The target is an HTH gntR-type domain-containing protein from Eubacteriales.

Target sequence: MFHIDNRSRVPIHQQLQAQIVRYVSLGLLLPDQQLPSVRAMAQQLGINPNTVQKAYAALEMNGVLYTVAGRGAFISPEEDQLSQFKKLAADRFAAAVQAAADAGLTRQELEHIVEEQMERRDRDD

Starting binder sequence: PPRRSIKQRFFLFIILIFMVIKDLEDSDDEEDRERREYLEYKLDYFTREPPRLIEEEDYDDLSPEDRRIYDEMEDLTEELAQ

This is the structural model for those sequences.
């Protein structure tokens, strides 16, 4: 199921991360399904366990998997994926607010923009 | 394979793009910089119009335009997984 291309310029941890996310998206990995341990995955792929650990940690941070001490890593339920999507959207908005403030927009101008955009969204319902 | 909702596929796609962008932020390599800029453009492109896609559960019910957008999303997902 999983494979690593050592000749690719794409980092090995990124190859593994993308394959796991793709398999979740395709329904080949189901919510609460257990992944191989870091050590077992590293052995299966012939790669450094630290590389697998890096991939699993990033996936956990981004809500794709969760870990249970003494049990291992499991695919997260869909609501955790939605929560991460909302967090990403909020982080991008916060960055845009900072850029606008750096450009000279005042708090009042920023608040008006938010209000205006939310009113447009309500009208389009 | 079981049908995944378009909504779930979209959320996972956005998460994946973000993870790849974060991996590229610290690189000094020119190709990595170009790839990061391309992916940031794609992230912006797909996040401008998400609501219509996420309201449909079946690909065959999408308009031709929404199918094209969905197909672009799936193509990029497959590219990133290789």
């Amino acid at each position: 199921m999983f494979h690593i291309d050592n000749r690719s310029r794409v980092p090995i941890h990124q190859q593994l991360q993308a394959q796991i996310v793709r398999y979740v998206s395709l329904g080949l990995l189901l919510p609460d399904q257990q992944l191989p341990s870091v050590r077992a995955m590293a052995q299966q792929l012939g790669i450094n366990p630290n590389t697998v650990q890096k991939a699993y940690a990033a996936l956990e941070m981004n809500g794709v998997l969760y870990t249970v001490a003494g049990r291992g890593a499991f695919i997260s339920p869909e609501e955790d994926q939605l929560s991460q999507f909302k967090k990403l959207a909020a982080d991008r908005f916060a960055a845009a607010v900072q850029a606008a403030a750096d450009a000279g927009l005042t708090r009042q101008e920023l608040e008006h923009i938010v209000e205006e955009q939310m009113e447009r969204r309500d009208r389009d319902d | 394979p079981p049908r995944r909702s378009i909504k779930q596929r979209f959320f996972l796609f956005i998460i994946l793009i973000f993870m790849v962008i974060k991996d590229l932020e610290d690189s000094d390599d020119e190709e990595d910089r170009e790839r990061r800029e391309y992916l940031e453009y794609k992230l912006d492109y797909f996040t401008r119009e998400p609501p219509r896609l996420i309201e449909e559960e079946d690909y065959d019910d999408l308009s031709p335009e929404d199918r094209r957008i969905y197909d672009e999303m799936e193509d990029l997902t497959e590219e990133l997984a290789q």

Each effect described here rests on a computed assessment of a predicted structure, with neither structures nor outcomes measured experimentally.

## Candidate 1

The binder mutation T77D, in helix 3, is predicted to be neutral. The original threonine only grazes target R22, whereas the aspartate forms a salt bridge with it, as does binder E74. Ion pairs can offer little net gain when both partners give up favorable contact with water, which may be the case here. The starting design remains the current lead.

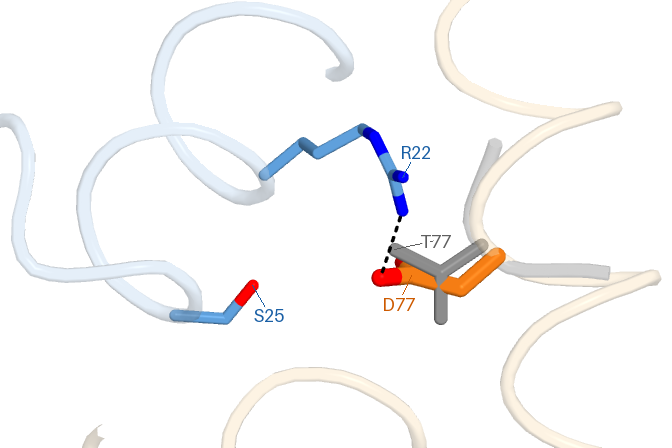
T77D near target R22 and S25, with the old side chain in gray, the new one in orange and target residues in blue. The close-ups each come from a single predicted structure, whose polar contacts are dashed; the text goes by what most predictions agree on, which may be fewer bonds.

## Candidate 2

For L12E/I15M, both in binder helix 1, the predicted effect is strongly negative. In the current lead, L12 rests against target V21, V24, S25 and Q81, while I15 meets target Q81 and Q84. The mutated binder cannot be placed reliably on the target. A charged glutamate is plausibly a poor substitute for a leucine that covers valines, but the methionine also changes the shape of the packing surface, and the two contributions cannot be separated. Neither mutation is kept.

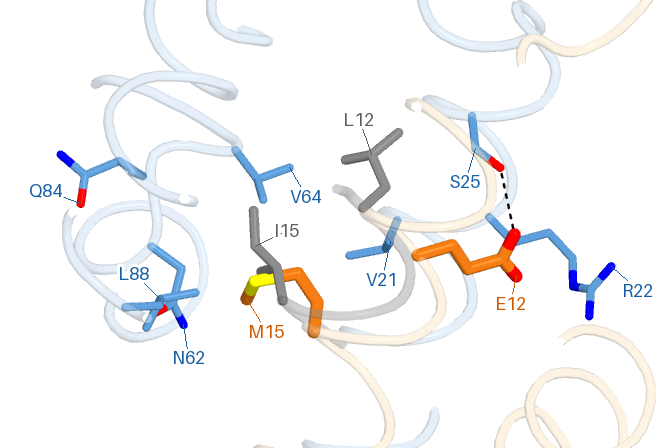
L12E/I15M with target V21, R22, S25, N62, V64, Q84 and L88.

## Candidate 3

Q8Y, in binder helix 1, leaves the prediction essentially unchanged. The glutamine lies against target E78 and hydrogen bonds to target Q81. Tyrosine preserves both interactions and also reaches target V24, while binder A81 picks up packing and a backbone hydrogen bond with target Q19. The position evidently has room for an aromatic ring, although the added contacts bring no clear benefit. The current lead keeps Q8.

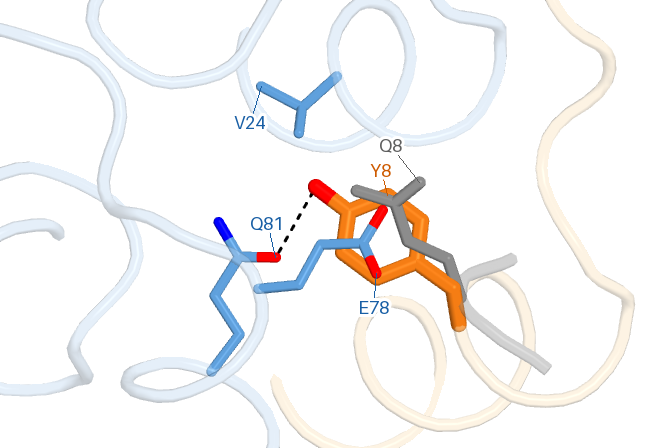
Q8Y beside target V24, E78 and Q81.

## Candidate 4

Combining F18L in binder helix 1 with D32E in helix 2 has a negative predicted effect. Before the change, F18 contacts target L88 and D32 forms a salt bridge with target R9. Both substitutions are chemically conservative, one staying hydrophobic and the other acidic, yet the model no longer settles on a dependable arrangement of the complex. With no reliable new contacts to inspect, the loss cannot be traced to either position, and the pair is discarded.

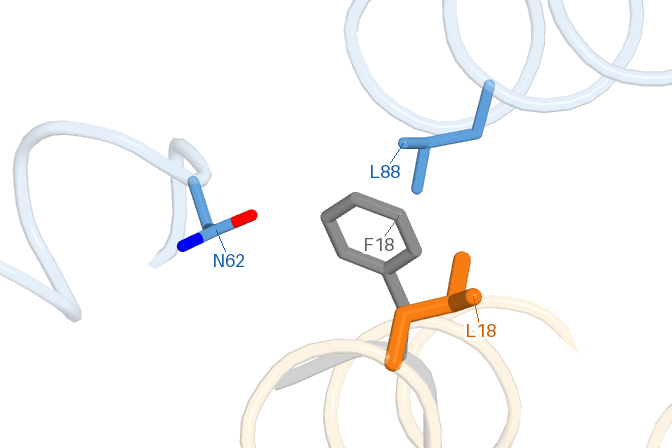
The F18L site with target N62 and L88.

## Candidate 5

The predicted effect of F18T alone is positive. Threonine maintains the contact with target L88, so a large aromatic side chain is not needed there. Elsewhere, binder T47 takes over from L43 in packing against target R92, binder E74 pairs with target R22, and binder R4 loses its hydrogen bond to the backbone of target L29.

The smaller residue may let the binder seat itself differently, though the contacts do not establish a cause. Nor does this result show whether leucine at this position harmed the previous candidate. The design carrying F18T becomes the current lead.

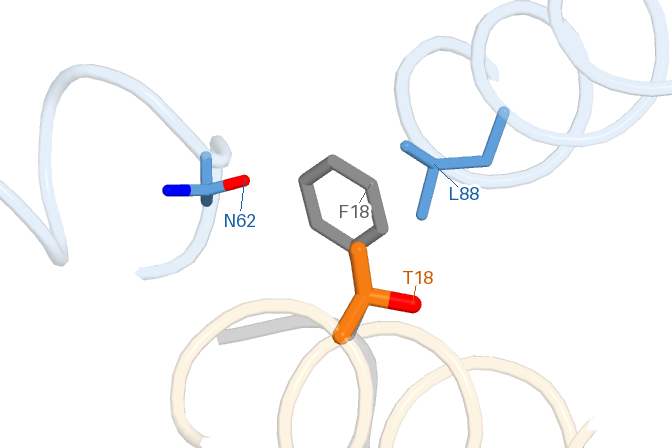
F18T next to target N62 and L88.

## Candidate 6

L43K, in binder helix 2, has a large negative predicted effect. The leucine makes only marginal contact with target R92, yet with lysine in its place no trustworthy binding mode emerges. That small contact does not account for so large a loss. A positive charge near the arginine could be repulsive, or the leucine could be supporting the binder's own fold. L43 is retained.

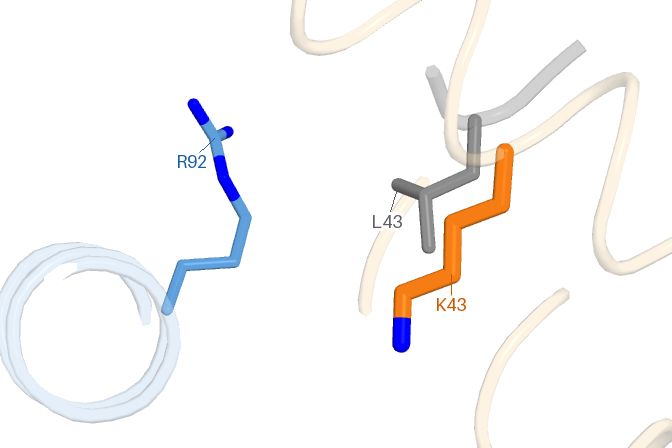
L43K near target R92.

## Candidate 7

With M19K in binder helix 1, the predicted effect is sharply negative. Methionine fits among target Q17, A58, L59 and N62, and the lysine variant's position on the target is uncertain. Both side chains are long and flexible, but lysine ends in a charge, and none of these target residues is acidic. The likely cost is desolvating that charge in a partly hydrophobic site. The current lead is unchanged.

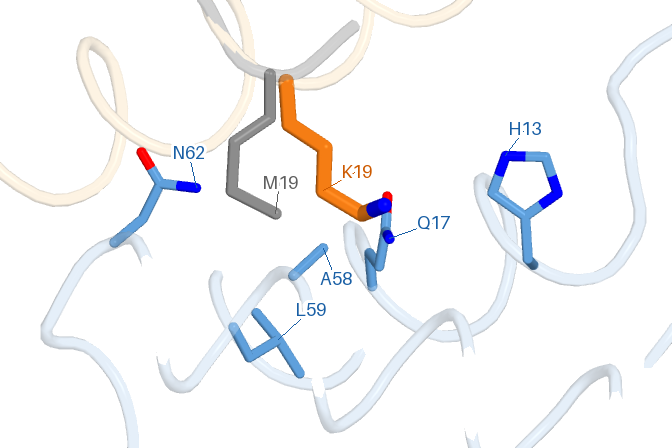
M19K, laid onto the earlier design's pose, with target H13, Q17, A58, L59 and N62.

## Candidate 8

R4Y/A81L alters the binder's N-terminal loop and helix 3, and its predicted effect is negative. R4 contacts target V24 and S25 and hydrogen bonds to the V24 backbone. Tyrosine gives up that bond but extends its packing to target P31 and E78 and hydrogen bonds to target Q81. At binder position 81, leucine touches the same target residues as alanine: A18, Q19 and R22.

Binder Q8 also gains a hydrogen bond to target Q81, while binder I15 loses contact with that residue. The bulkier side chains may disturb the seating of helix 1, but neither can be singled out. Both are dropped.

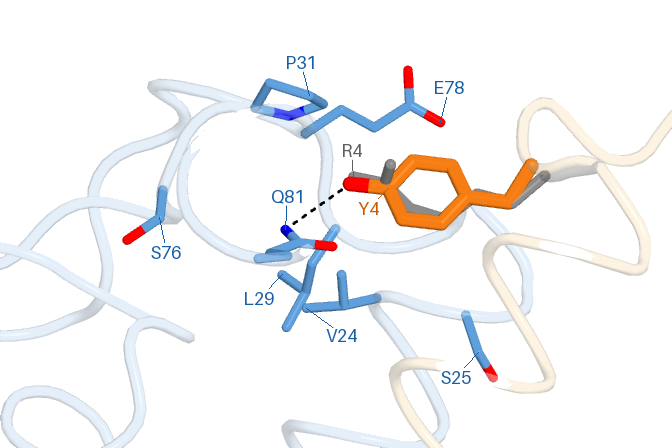
The R4Y site with target V24, S25, L29, P31, S76, E78 and Q81.

## Candidate 9

A positive predicted effect follows from V20Q in binder helix 1. Valine scarcely reaches target Q14. Glutamine packs against it and forms hydrogen bonds involving the backbone of each residue, which suggests that a longer, polar side chain better matches this glutamine-rich stretch of target helix.

Other contacts shift as well. Binder Q8 hydrogen bonds to target Q81, and binder L16 and D23 gain packing with target Q17 and H13, respectively. Packing is lost between binder L12 and target V21, binder D23 and target Q14, and binder E31 and target R9. V20Q joins F18T in the current lead.

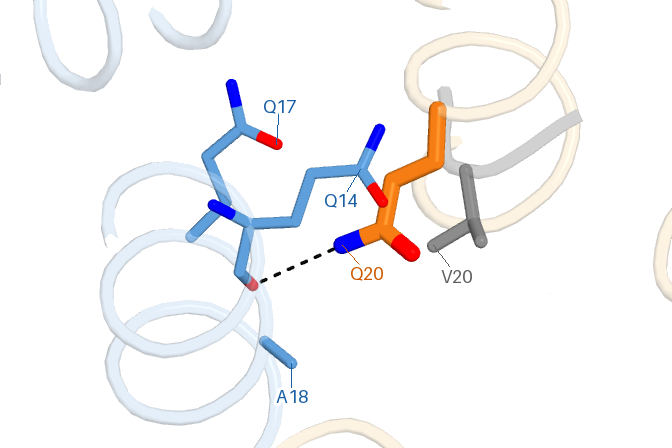
V20Q alongside target Q14, Q17 and A18.

## Candidate 10

Shortening a side chain in binder helix 1 with L16V gives a strongly negative predicted effect. Leucine spans target Q17, A18 and V21, whereas valine reaches only A18 and V21. Binder L12 regains contact with target V21, but binder Q20 loses its hydrogen bond to the target Q14 backbone. The salt bridge from binder R4 to target E78 and the packing of binder R35 against target V10 also disappear.

Hydrophobicity alone thus seems insufficient. Leucine's reach, and perhaps its greater preference for a helix, may hold neighboring contacts in place. The current lead keeps L16.

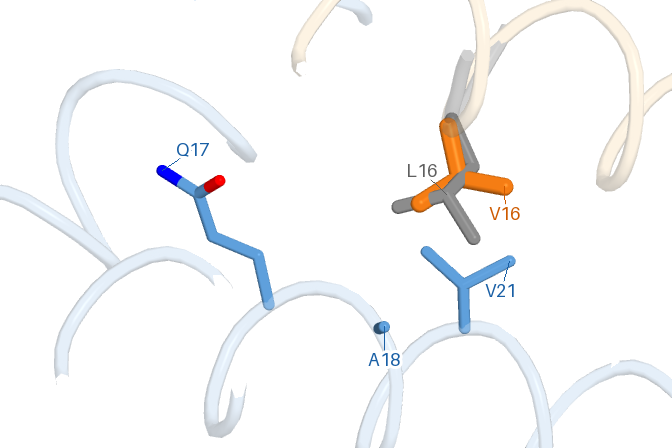
L16V facing target Q17, A18 and V21.

## Candidate 11

Reversing a charge in a binder loop with E55R has no appreciable predicted effect. The glutamate has no persistent target partner. Arginine forms a salt bridge with target D125 but also comes close to the positive charge of target R121. Attraction and repulsion may offset each other, or contacts at the very end of the target chain may simply matter little. The mutation is not adopted.

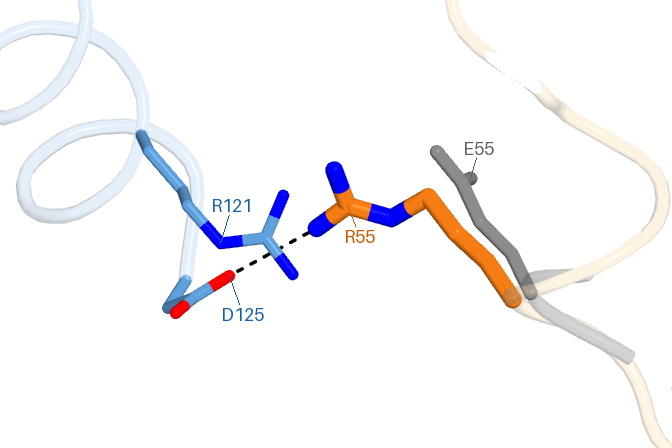
E55R near target R121 and D125.

## Candidate 12

For I15Q, in binder helix 1, the predicted effect is negative and large. Isoleucine packs against target Q81, Q84 and L88, and glutamine exchanges these contacts for a hydrogen bond to the backbone of target N62. Binder F10 and L12 lose their packing with target F85 and V24, respectively. Binder R4 trades its bond to the target V24 backbone for a backbone-to-backbone bond with target S25, and binder Q8 gains contact with target L82.

The new polar interactions apparently cannot replace the lost nonpolar packing. I15 stays in the current lead.

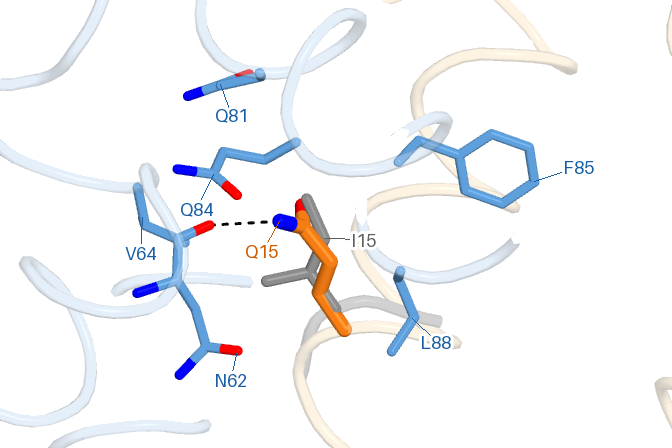
I15Q with target N62, V64, Q81, Q84, F85 and L88.

## Candidate 13

M19N puts a short, neutral amide in binder helix 1, with a predicted effect that is heavily negative. Methionine occupies the site formed by target Q17, A58, L59 and N62, but the asparagine variant yields no credible docked arrangement. Together with M19K, this suggests that neither length nor neutrality is sufficient alone, and that the site favors a side chain both long and nonpolar. M19 is kept.

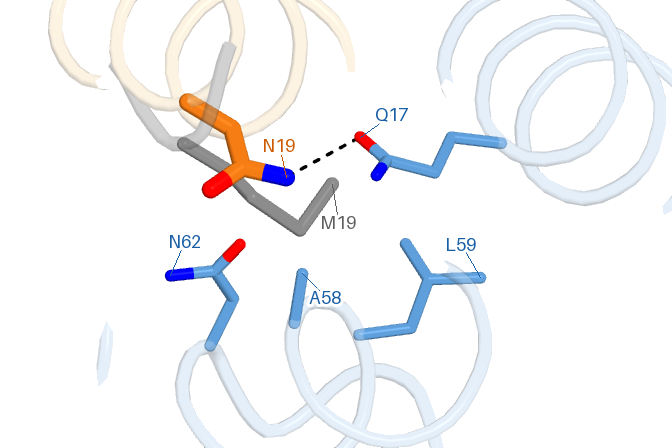
M19N with target Q17, A58, L59 and N62.

## Candidate 14

In binder helix 3, T77L has a positive predicted effect. Threonine and leucine both lie against target R22, so the contacts alone do not explain the gain. Leucine may cover the aliphatic part of the arginine more fully, or stabilize the binder helix. Either reading fits the neutral outcome of T77D, which offered a charge partner instead. T77L is added to the current lead.

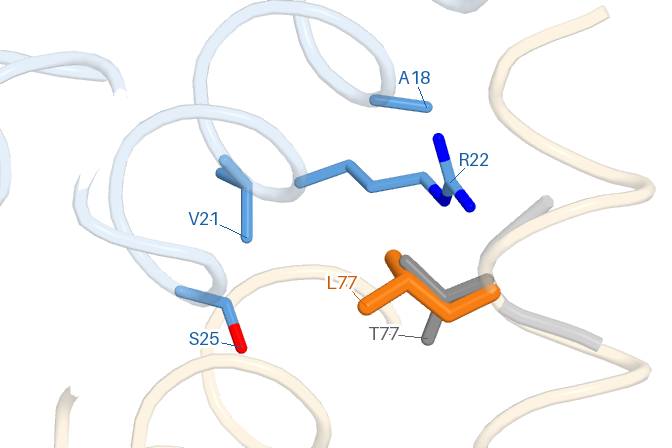
T77L with target A18, V21, R22 and S25.

## Candidate 15

The predicted effect of R9F/F11I, both in binder helix 1, is positive. Phenylalanine at position 9 contacts target S25, as the arginine did. Isoleucine at position 11 preserves packing with target L82 and F85 and adds target Q81. Binder R35 gains contact with target P11, while binder I15 loses target L88.

Removing a charge near S25 and reshaping the surface facing L82 and F85 are both plausible contributions, but neither mutation is tested alone. Both are carried into the current lead.

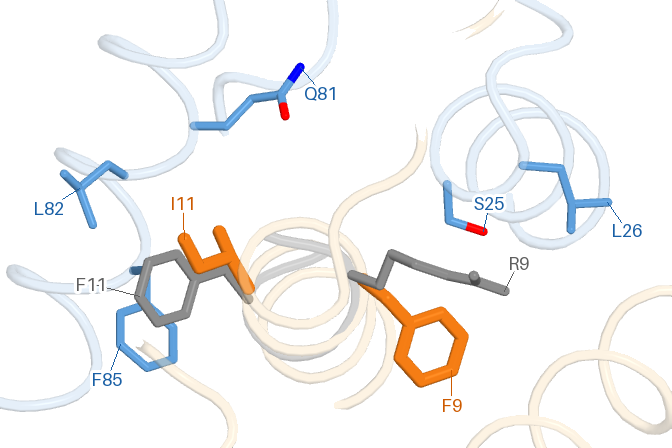
R9F/F11I with target S25, L26, Q81, L82 and F85.

## Candidate 16

Q8K, in binder helix 1, makes little difference to the prediction. Glutamine contacts target E78 and hydrogen bonds to target Q81. Lysine loses the Q81 bond, keeps the E78 contact and adds a salt bridge to it, and packs against target V24 while hydrogen bonding to its backbone. As with Q8Y, a different set of interactions appears to serve about equally well. The current lead retains Q8.

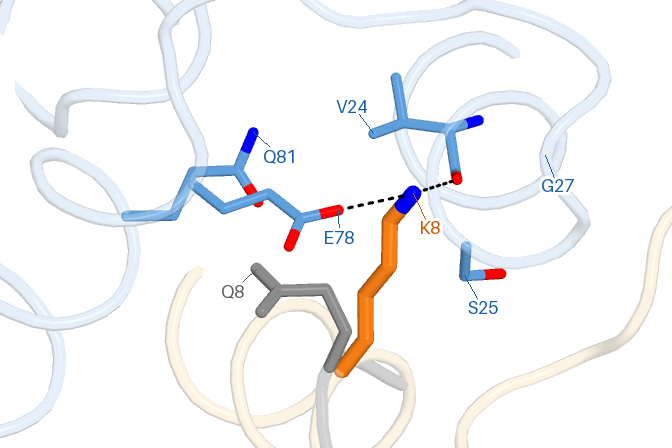
Q8K with target V24, S25, G27, E78 and Q81.

## Final design

The best design is candidate 15, which carries R9F/F11I/F18T/V20Q/T77L. Its interface is modelled with confidence, and the combined predicted effect relative to the starting design is strongly positive.

Final binder sequence: PPRRSIKQFFILFIILITMQIKDLEDSDDEEDRERREYLEYKLDYFTREPPRLIEEEDYDDLSPEDRRIYDEMEDLLEELAQ

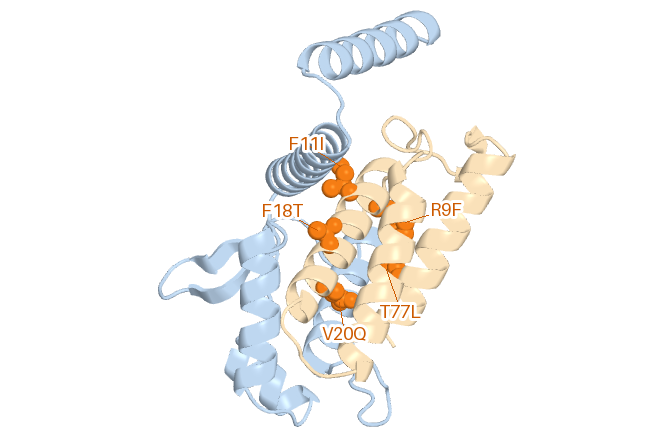
The whole final complex, with the target in pale blue, the binder in pale orange and the side chains that differ from the start as orange spheres.

## What the target favors

The predictions favor an interface carried mainly by the nonpolar face of binder helix 1. They prefer isoleucine at position 15 against target Q81 and Q84, leucine at 16 across target Q17, A18 and V21, and methionine at 19 near target A58 and L59. Binder L12 covers target V24 and S25, while binder F10, I11 and I14 gather around target F85. The evidence for L12, and for F9 with I11, comes only from paired mutations.

Farther along that helix, the predictions favor a small threonine at 18 against target L88 and a hydrogen-bonding glutamine at 20 beside target Q14 and Q17. Binder D23 continues this polar patch with bonds to target H13 and Q14. In helix 3, leucine at 77 is preferred to threonine or aspartate next to target R22, and binder position 8 accepts glutamine, tyrosine or lysine about equally.

The changes to avoid, on these predictions, are polar or charged replacements at binder position 19, glutamine at 15, a shorter valine at 16 and lysine at 43. New salt bridges from binder positions 8, 55 and 77 bring no clear predicted gain, so preserving the close fit of helix 1 takes priority over adding ion pairs around it.